The starting design was an 80-residue helical minibinder that lay against its target, a BolA family transcriptional regulator, through its second and third helices and the loop between them. All structures and effects described here were computed, not measured in experiments.

Target: MTDAFLHASPDERIALIEARLTASLAPLSLTVRDDSAQHAGHAGAASGGHFTVTIVSAAFTGKPRVARHRLVYDALADAMQRGIHALAIVAYTPEEFNESSI

Starting design: MTAKEVYDTLKRFVERLEAGTLSLDEIDELGYQAQQIILGLLRSLPDPPEHVSPETTAALDMFFHLQEVALEAWKRKAAQ

Predicted starting complex, target first:
């Protein structure tokens, strides 16, 4: 995540987040949603985007939620300072995801 | 900041959001400030963490609660 994130369109920002998380955590499933529309009416000041990430990765196996969140934030560290104003994270292991799916 | 201090700070932010006195911009900025605070706590953990304290887990849970309250405060204010 570099200066390219700051100049990206909303769809391009989603793709950059997806690419970074894929490279860092090799998820079995990944959904990145741009939630900025829920904040319609917010002035266009220098605020960054609002995103929700749902991520399924074996990297989370055996880890408490705090450690899973740290892994996601570390993968996105530059973007968290420059273009992600709010990030909500839902992090599952494959076992947890398969159980909720079935 | 310690995990307890983070928890207490985020709880005070929730109280401000619930009071209904913040503008849309103030709600968004408070959420961003809360995010930076929780990121600081998470970065302070050893890598890899030996264990995660109950206080750290509580602080993260309070941050999730703050995110829910901030969204509701935003919706309420934006509807005015």
């Amino acid at each position: 995540m570099t200066d390219a994130f700051l100049h990206a369109s909303p769809d391009e920002r989603i793709a950059l987040i997806e690419a970074r998380l894929t490279a860092s955590l090799a998820p079995l499933s990944l959904t990145v949603r741009d939630d900025s529309a829920q904040h319609a009416g917010h002035a266009g000041a220098a605020s960054g985007g609002h995103f929700t990430v749902t991520i399924v990765s074996a990297a989370f196996t055996g880890k408490p939620r705090v450690a899973r969140h740290r892994l996601v934030y570390d993968a996105l560290a530059d973007a968290m300072q420059r273009g992600i104003h709010a990030l909500a994270i839902v992090a599952y292991t494959p076992e947890e995801f398969n159980e909720s799916s079935i | 900041m310690t995990a307890k201090e983070v928890y207490d700070t985020l709880k005070r932010f929730v109280e401000r959001l619930e009071a209904g006195t913040l503008s849309l911009d103030e709600i968004d900025e408070l959420g961003y400030q809360a995010q930076q605070i929780i990121l600081g706590l998470l970065r302070s953990l050893p890598d890899p963490p030996e264990h995660v304290s109950p206080e750290t887990t509580a602080a993260l849970d309070m941050f999730f609660h703050l995110q829910e309250v901030a969204l509701e405060a935003w919706k309420r204010k934006a509807a005015q």

On binder helix 2, D28, Y32 and Q35 gathered around target H85, while L39 and L42 rested on target Y73. The loop reached target V66 and R70. Helix 3 covered target R65, V66 and H69, and its far end met target H39 and H42. Each variant was made from, and compared with, the best design so far, called the parent sequence.

## Variant 1: D61P

D61P, in helix 3, was predicted to diminish binding sharply. The aspartate had formed a salt bridge with target R65. Proline lacks both that charge and the amide hydrogen a helix needs, and either loss may explain why the variant could not be placed reliably on the target.

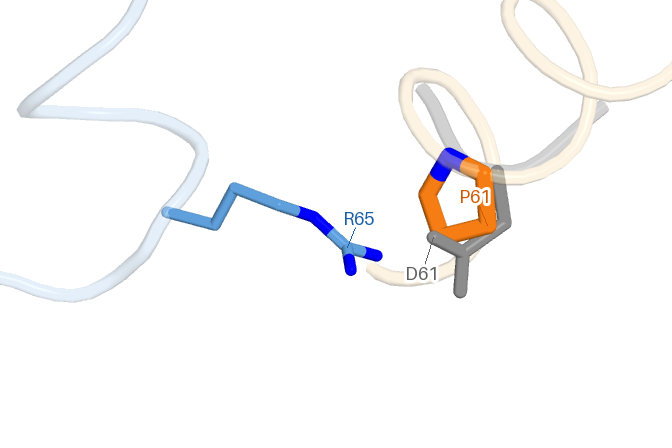
D61P laid onto the parent's pose near target R65, with the old side chain gray, the new one orange and target residues blue. Here and below, any dashes link polar atoms that lie close in one sampled model; the text goes by what most predictions agree on, which may be fewer bonds.

## Variant 2: Q67M

Predicted affinity decreased steeply with Q67M in helix 3. The glutamine had hydrogen-bonded to the backbone of target L87, a strand residue. Methionine has no side-chain amide to do the same, which may have mattered in this parent sequence, although the modelled complex was too uncertain to tell.

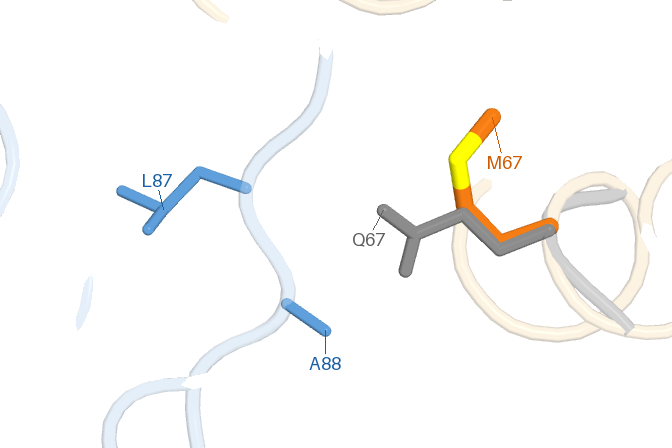
Q67M superimposed on the parent's pose, beside target L87 and A88.

## Variant 3: L60F/D61R/W74Y

Together, L60F/D61R/W74Y greatly decreased predicted affinity and left no dependable binding arrangement. Along helix 3, L60 had touched target R65, V66 and H69, and W74 had engaged target Q38, H39 and H42. D61R put a positive charge where target R65 had found a negative partner, so repulsion is plausible, but it was not tested alone.

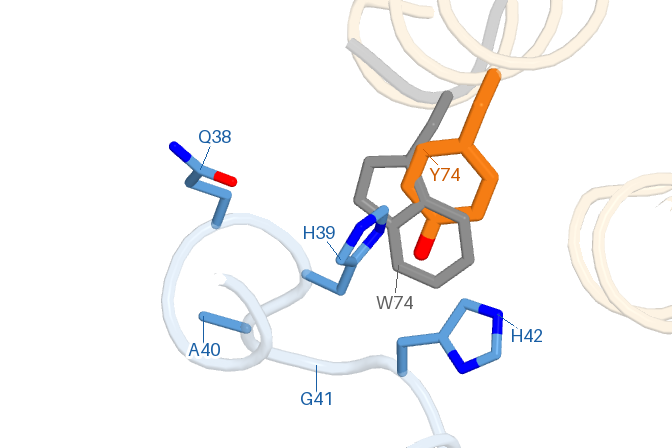
W74Y beside the target segment from Q38 to H42.

## Variant 4: L71E

L71E, in helix 3, was predicted to boost binding. Leucine had only grazed target Q38 and H39, whereas glutamate made a hydrogen bond to H39, suggesting that this polar patch preferred a polar partner. A backbone hydrogen bond to target R70 also shifted from binder P46 to L42. The substitution was carried forward.

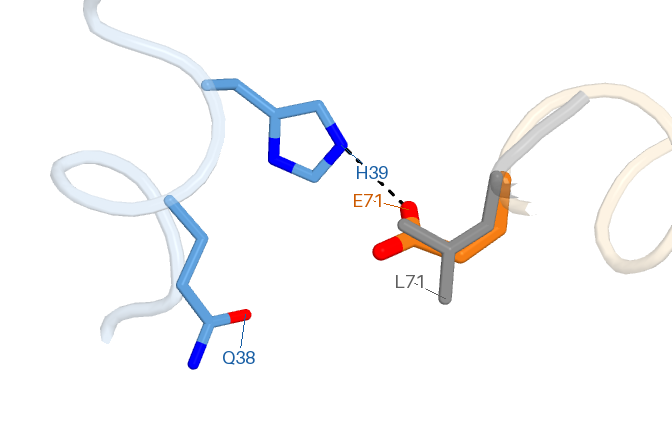
L71E with target Q38 and H39.

## Variant 5: D47W

The loop substitution D47W left predicted affinity about the same and was not kept. Aspartate had only brushed target R70 in this parent's model, while tryptophan lay against target R70 and L71. The added contact brought no evident benefit.

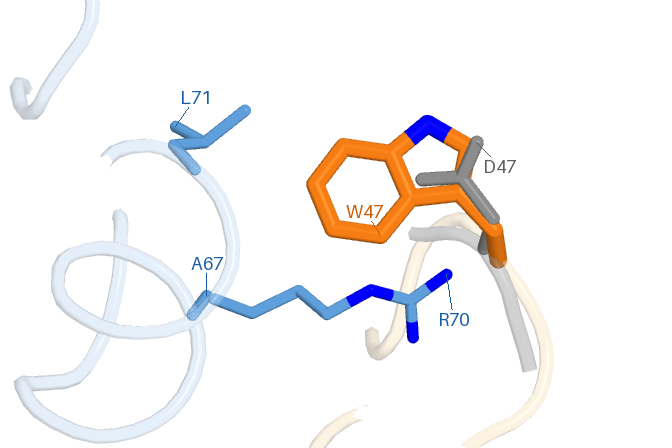
D47W near target A67, R70 and L71.

## Variant 6: L39V

Predicted affinity increased with L39V in helix 2. The smaller valine kept leucine's contact with target Y73 but gave up target M80, and binder R43 gained a salt bridge with target D74. Trimming the side chain may have let the helix settle into a better position. This variant became the parent sequence.

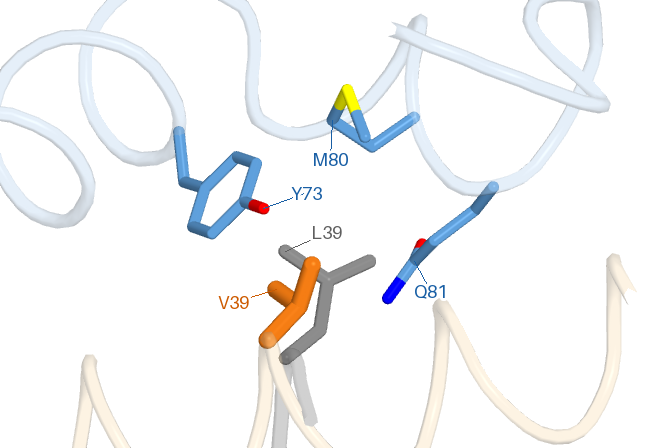
L39V among target Y73, M80 and Q81.

## Variant 7: Q67M

In the new parent sequence, Q67M made little difference to predicted affinity and was not adopted. The hydrogen bond to the target L87 backbone disappeared, as did one between binder D28 and target S47, and methionine merely skimmed target A86. The contrast with variant 2 suggests that binder E71 and V39 had made the interface less dependent on this glutamine.

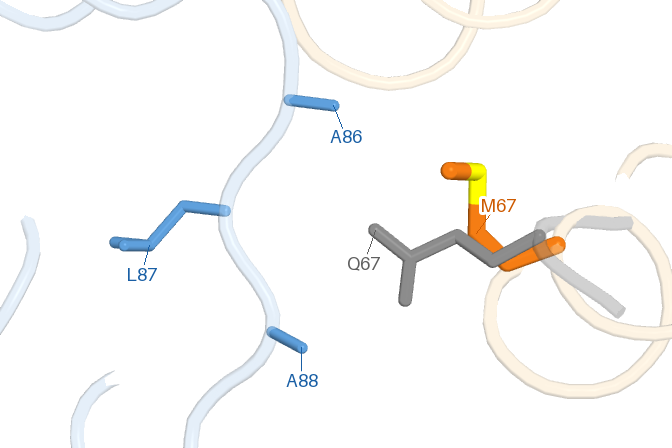
Q67M alongside target A86, L87 and A88.

## Variant 8: L60F/E71P/W74F

A large decrease in predicted affinity followed L60F/E71P/W74F. Binder F60 kept leucine's partners and F74 touched target H39 and H42, but P71 lost the hydrogen bond to target H39. On binder helix 2, D28, Y32 and Q36 also lost hydrogen bonds. Proline was the likeliest cause, since distorting helix 3 could have unsettled its neighbor.

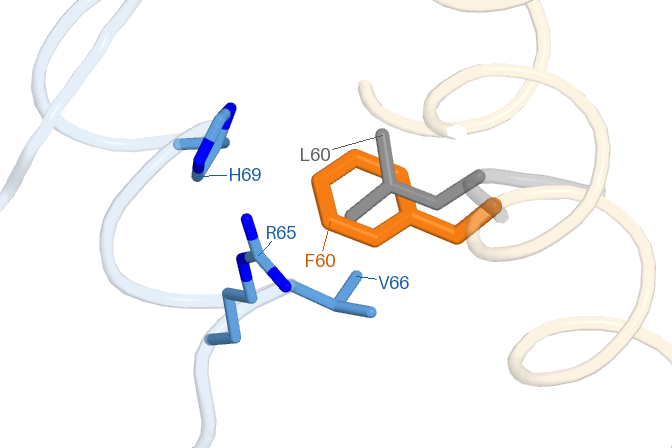
L60F against target R65, V66 and H69.

## Variant 9: D25L/L42S/D47N

D25L/L42S/D47N was predicted to diminish binding. On helix 2, L42 had spanned target V66, H69, R70 and Y73, whereas serine reached only R70 and Y73. In the loop, neutral N47 lost the salt bridge that aspartate made with target R70 in this parent. Either loss could have outweighed the new contacts, including that of binder L25 with target H42.

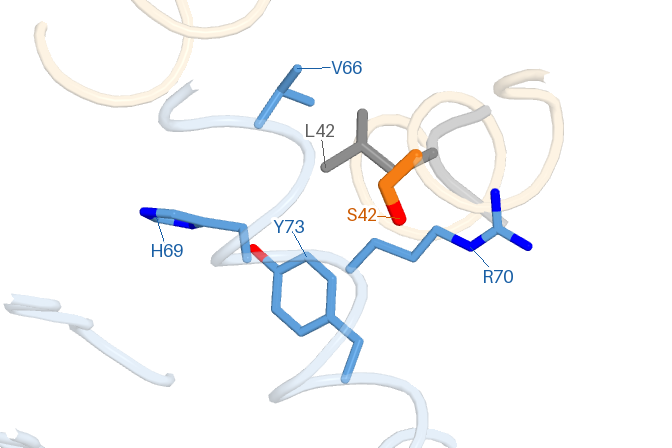
L42S surrounded by target V66, H69, R70 and Y73.

## Variant 10: Y32N/Q35T/P46D

With Y32N/Q35T/P46D, predicted affinity fell sharply, and no trustworthy complex emerged. Binder Y32 had rested on target H85 and bonded to the target Q81 backbone, while Q35 had hydrogen-bonded to the backbone of target I84, H85 and L87. Shorter side chains probably could not bridge these gaps, though removing the loop proline may also have contributed.

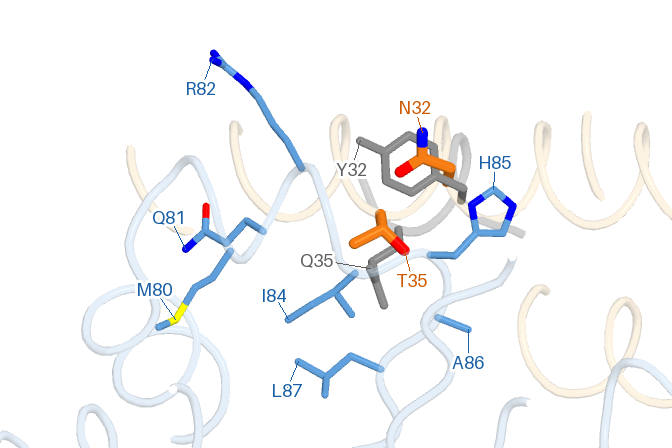
Q35T and Y32N near target M80, Q81, I84, H85 and L87.

## Variant 11: F63V

F63V, in helix 3, decreased predicted affinity. Phenylalanine had only a glancing contact with target Y73 and valine had no lasting one, while binder D25 and W74 gained contacts with target H42. These changes do not readily explain the result; the ring may have supported the binder's own helix packing.

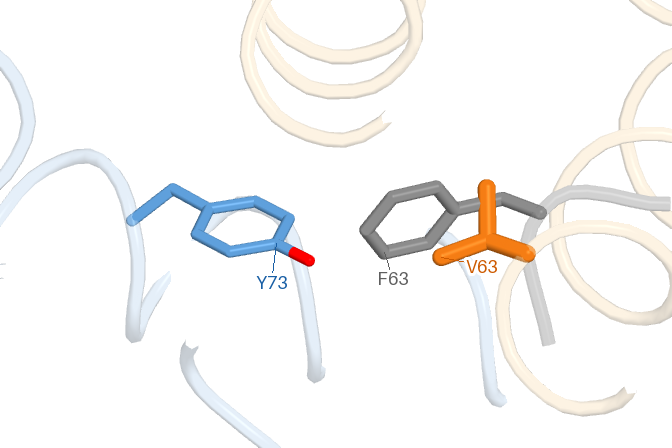
F63V near target Y73.

## Variant 12: W74S

Predicted binding was essentially unchanged by W74S, which was not retained. Serine gave up the ring's contact with target H39, and binder D28 lost its bond to target S47, while binder L24 met target G41. A large side chain seemed dispensable at this end of helix 3.

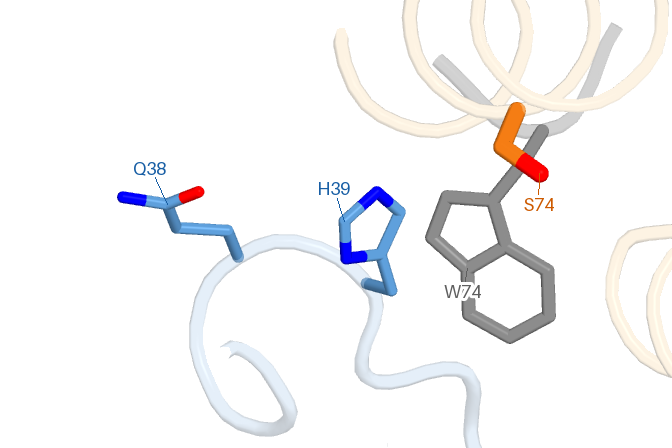
W74S with target Q38 and H39.

## Variant 13: E29Q/T57F/F64W

The combination E29Q/T57F/F64W was predicted to diminish binding. Binder Q29 lost a faint contact with target H85, and F57 leaned on target V66. Binder W64 kept phenylalanine's contact with target R65 but not H69. The larger ring may have fitted poorly, although no substitution was isolated.

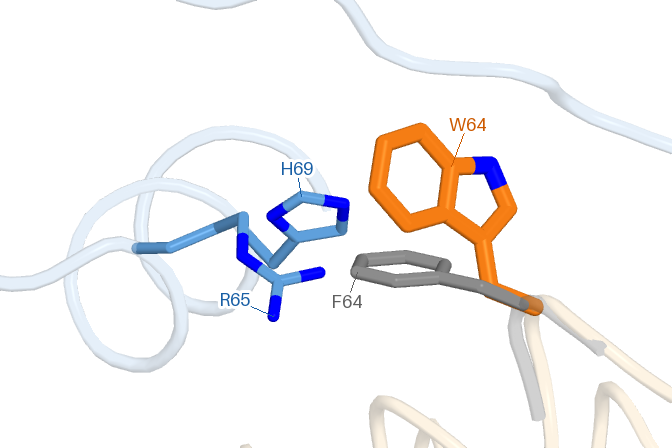
F64W beside target R65 and H69.

## Variant 14: L42Y/T57K/A78Y

Predicted affinity decreased greatly with L42Y/T57K/A78Y. Binder Y42 kept leucine's partners and made a backbone hydrogen bond to target R70, while K57 and A78Y made no persistent target contact. However, binder R43 lost its salt bridge, and binder T56 and L60 parted from target V66 and H69, respectively. The extra bulk at position 42 may have wedged the surfaces apart.

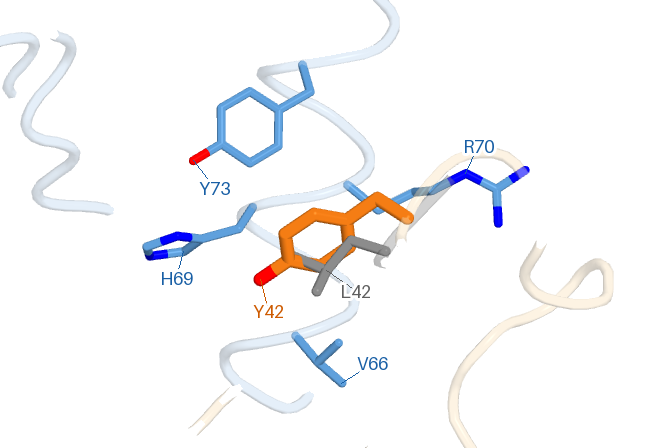
L42Y among target V66, H69, R70 and Y73.

## Variant 15: L30V/F64L/W74F

L30V/F64L/W74F was predicted to boost binding, and all three substitutions entered the parent sequence. Binder position 30 stayed clear of the target, L64 touched target R65 and H69 more lightly than phenylalanine had, and F74 preserved the contact with target H39. Each side chain became smaller, but the contacts neither explain the gain nor assign it to one substitution.

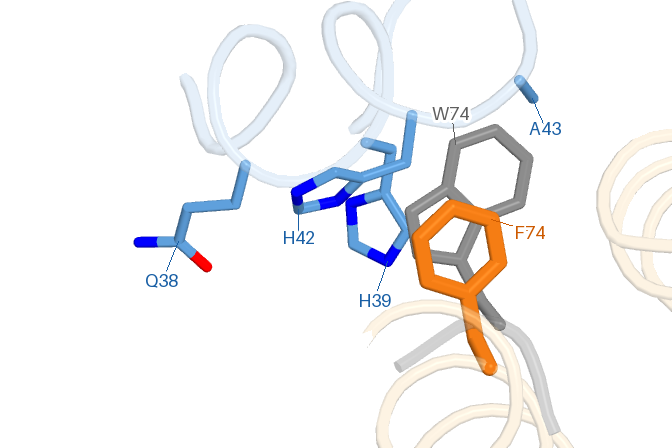
W74F near target Q38, H39, H42 and A43.

## Variant 16: L60F/A73V/F74Y

Predicted affinity held level with L60F/A73V/F74Y, so the parent sequence stood. Binder F60 and Y74 kept their predecessors' partners, and V73 stayed off the interface. Binder D28 gained contact with target H39, perhaps offsetting packing lost by binder L42 and T56. This tolerance suggests that L60F was not the main problem in variants 3 and 8.

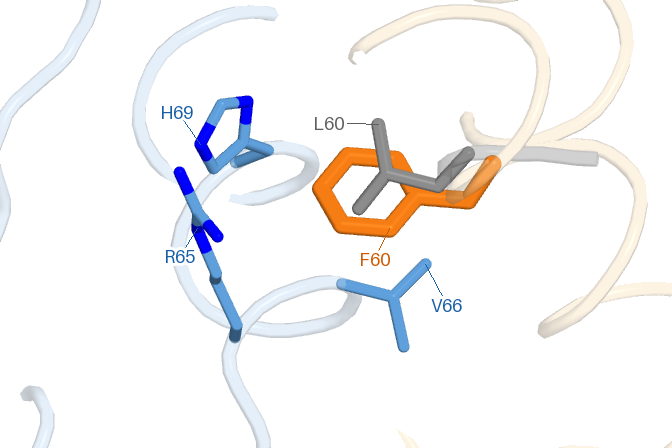
L60F with target R65, V66 and H69.

## Variant 17: D25L/E29S/T57N

D25L/E29S/T57N had no appreciable effect on predicted binding and was set aside. Binder positions 25 and 57 still only grazed target A43 and V66, respectively, and S29 lost a marginal contact with target H85. These sites appeared peripheral, and the accompanying loss of binder D28's backbone hydrogen bond to target H85 was tolerated.

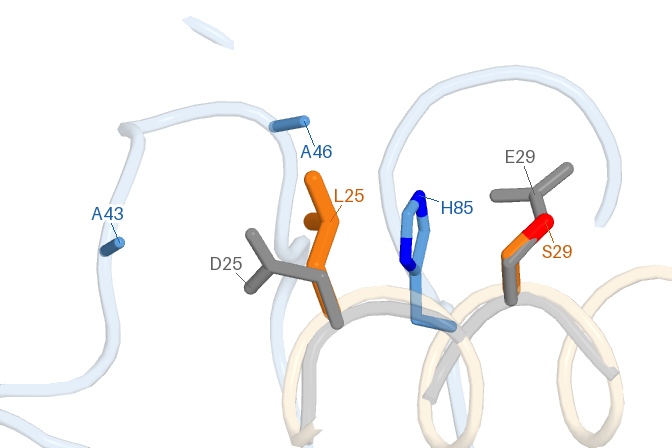
D25L and E29S near target A43, A46 and H85.

## Variant 18: I38A

Predicted affinity stayed much the same with I38A in helix 2, and it was not taken up. Isoleucine had scarcely reached target Y73, so alanine apparently removed little of value.

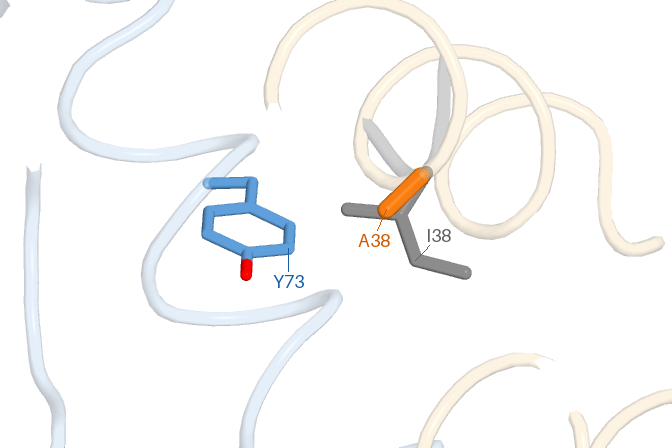
I38A beside target Y73.

## The resulting design

The best design was variant 15, which carried L30V/L39V/F64L/L71E/W74F relative to the start. Its predicted affinity was far higher than the starting design's, and its interface was modelled with confidence.

Final design: MTAKEVYDTLKRFVERLEAGTLSLDEIDEVGYQAQQIIVGLLRSLPDPPEHVSPETTAALDMFLHLQEVAEEAFKRKAAQ

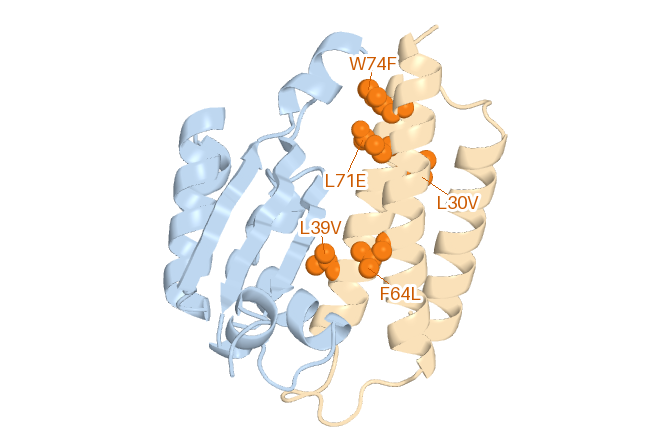
The whole final complex, with the target pale blue, the binder pale orange and side chains that differ from the start as orange spheres.

The predictions favored a binder that combined hydrogen bonds to the target backbone between M80 and L87 with nonpolar packing along the target helix from R65 to Y73. Long, hydrogen-bonding side chains served the first role: binder Y32, Q35 and Q36, along with Q67, whose importance depended on the parent sequence. Moderately sized aliphatic residues served the second, namely valine at binder position 39 and leucine at 42 and 60, although 60 could also accept phenylalanine.

Around this center, the models favored complementary polar groups: binder E71 for target H39, R43 for target D74, and probably D61 for target R65. Binder F63 was worth keeping despite its slight contact, whereas positions 38, 47 and 74 were permissive. The changes to avoid, several inferred only from combined substitutions, were proline within helix 3, a positive charge at 61, shorter side chains at 32 and 35, serine or tyrosine at 42, and a larger ring at 64.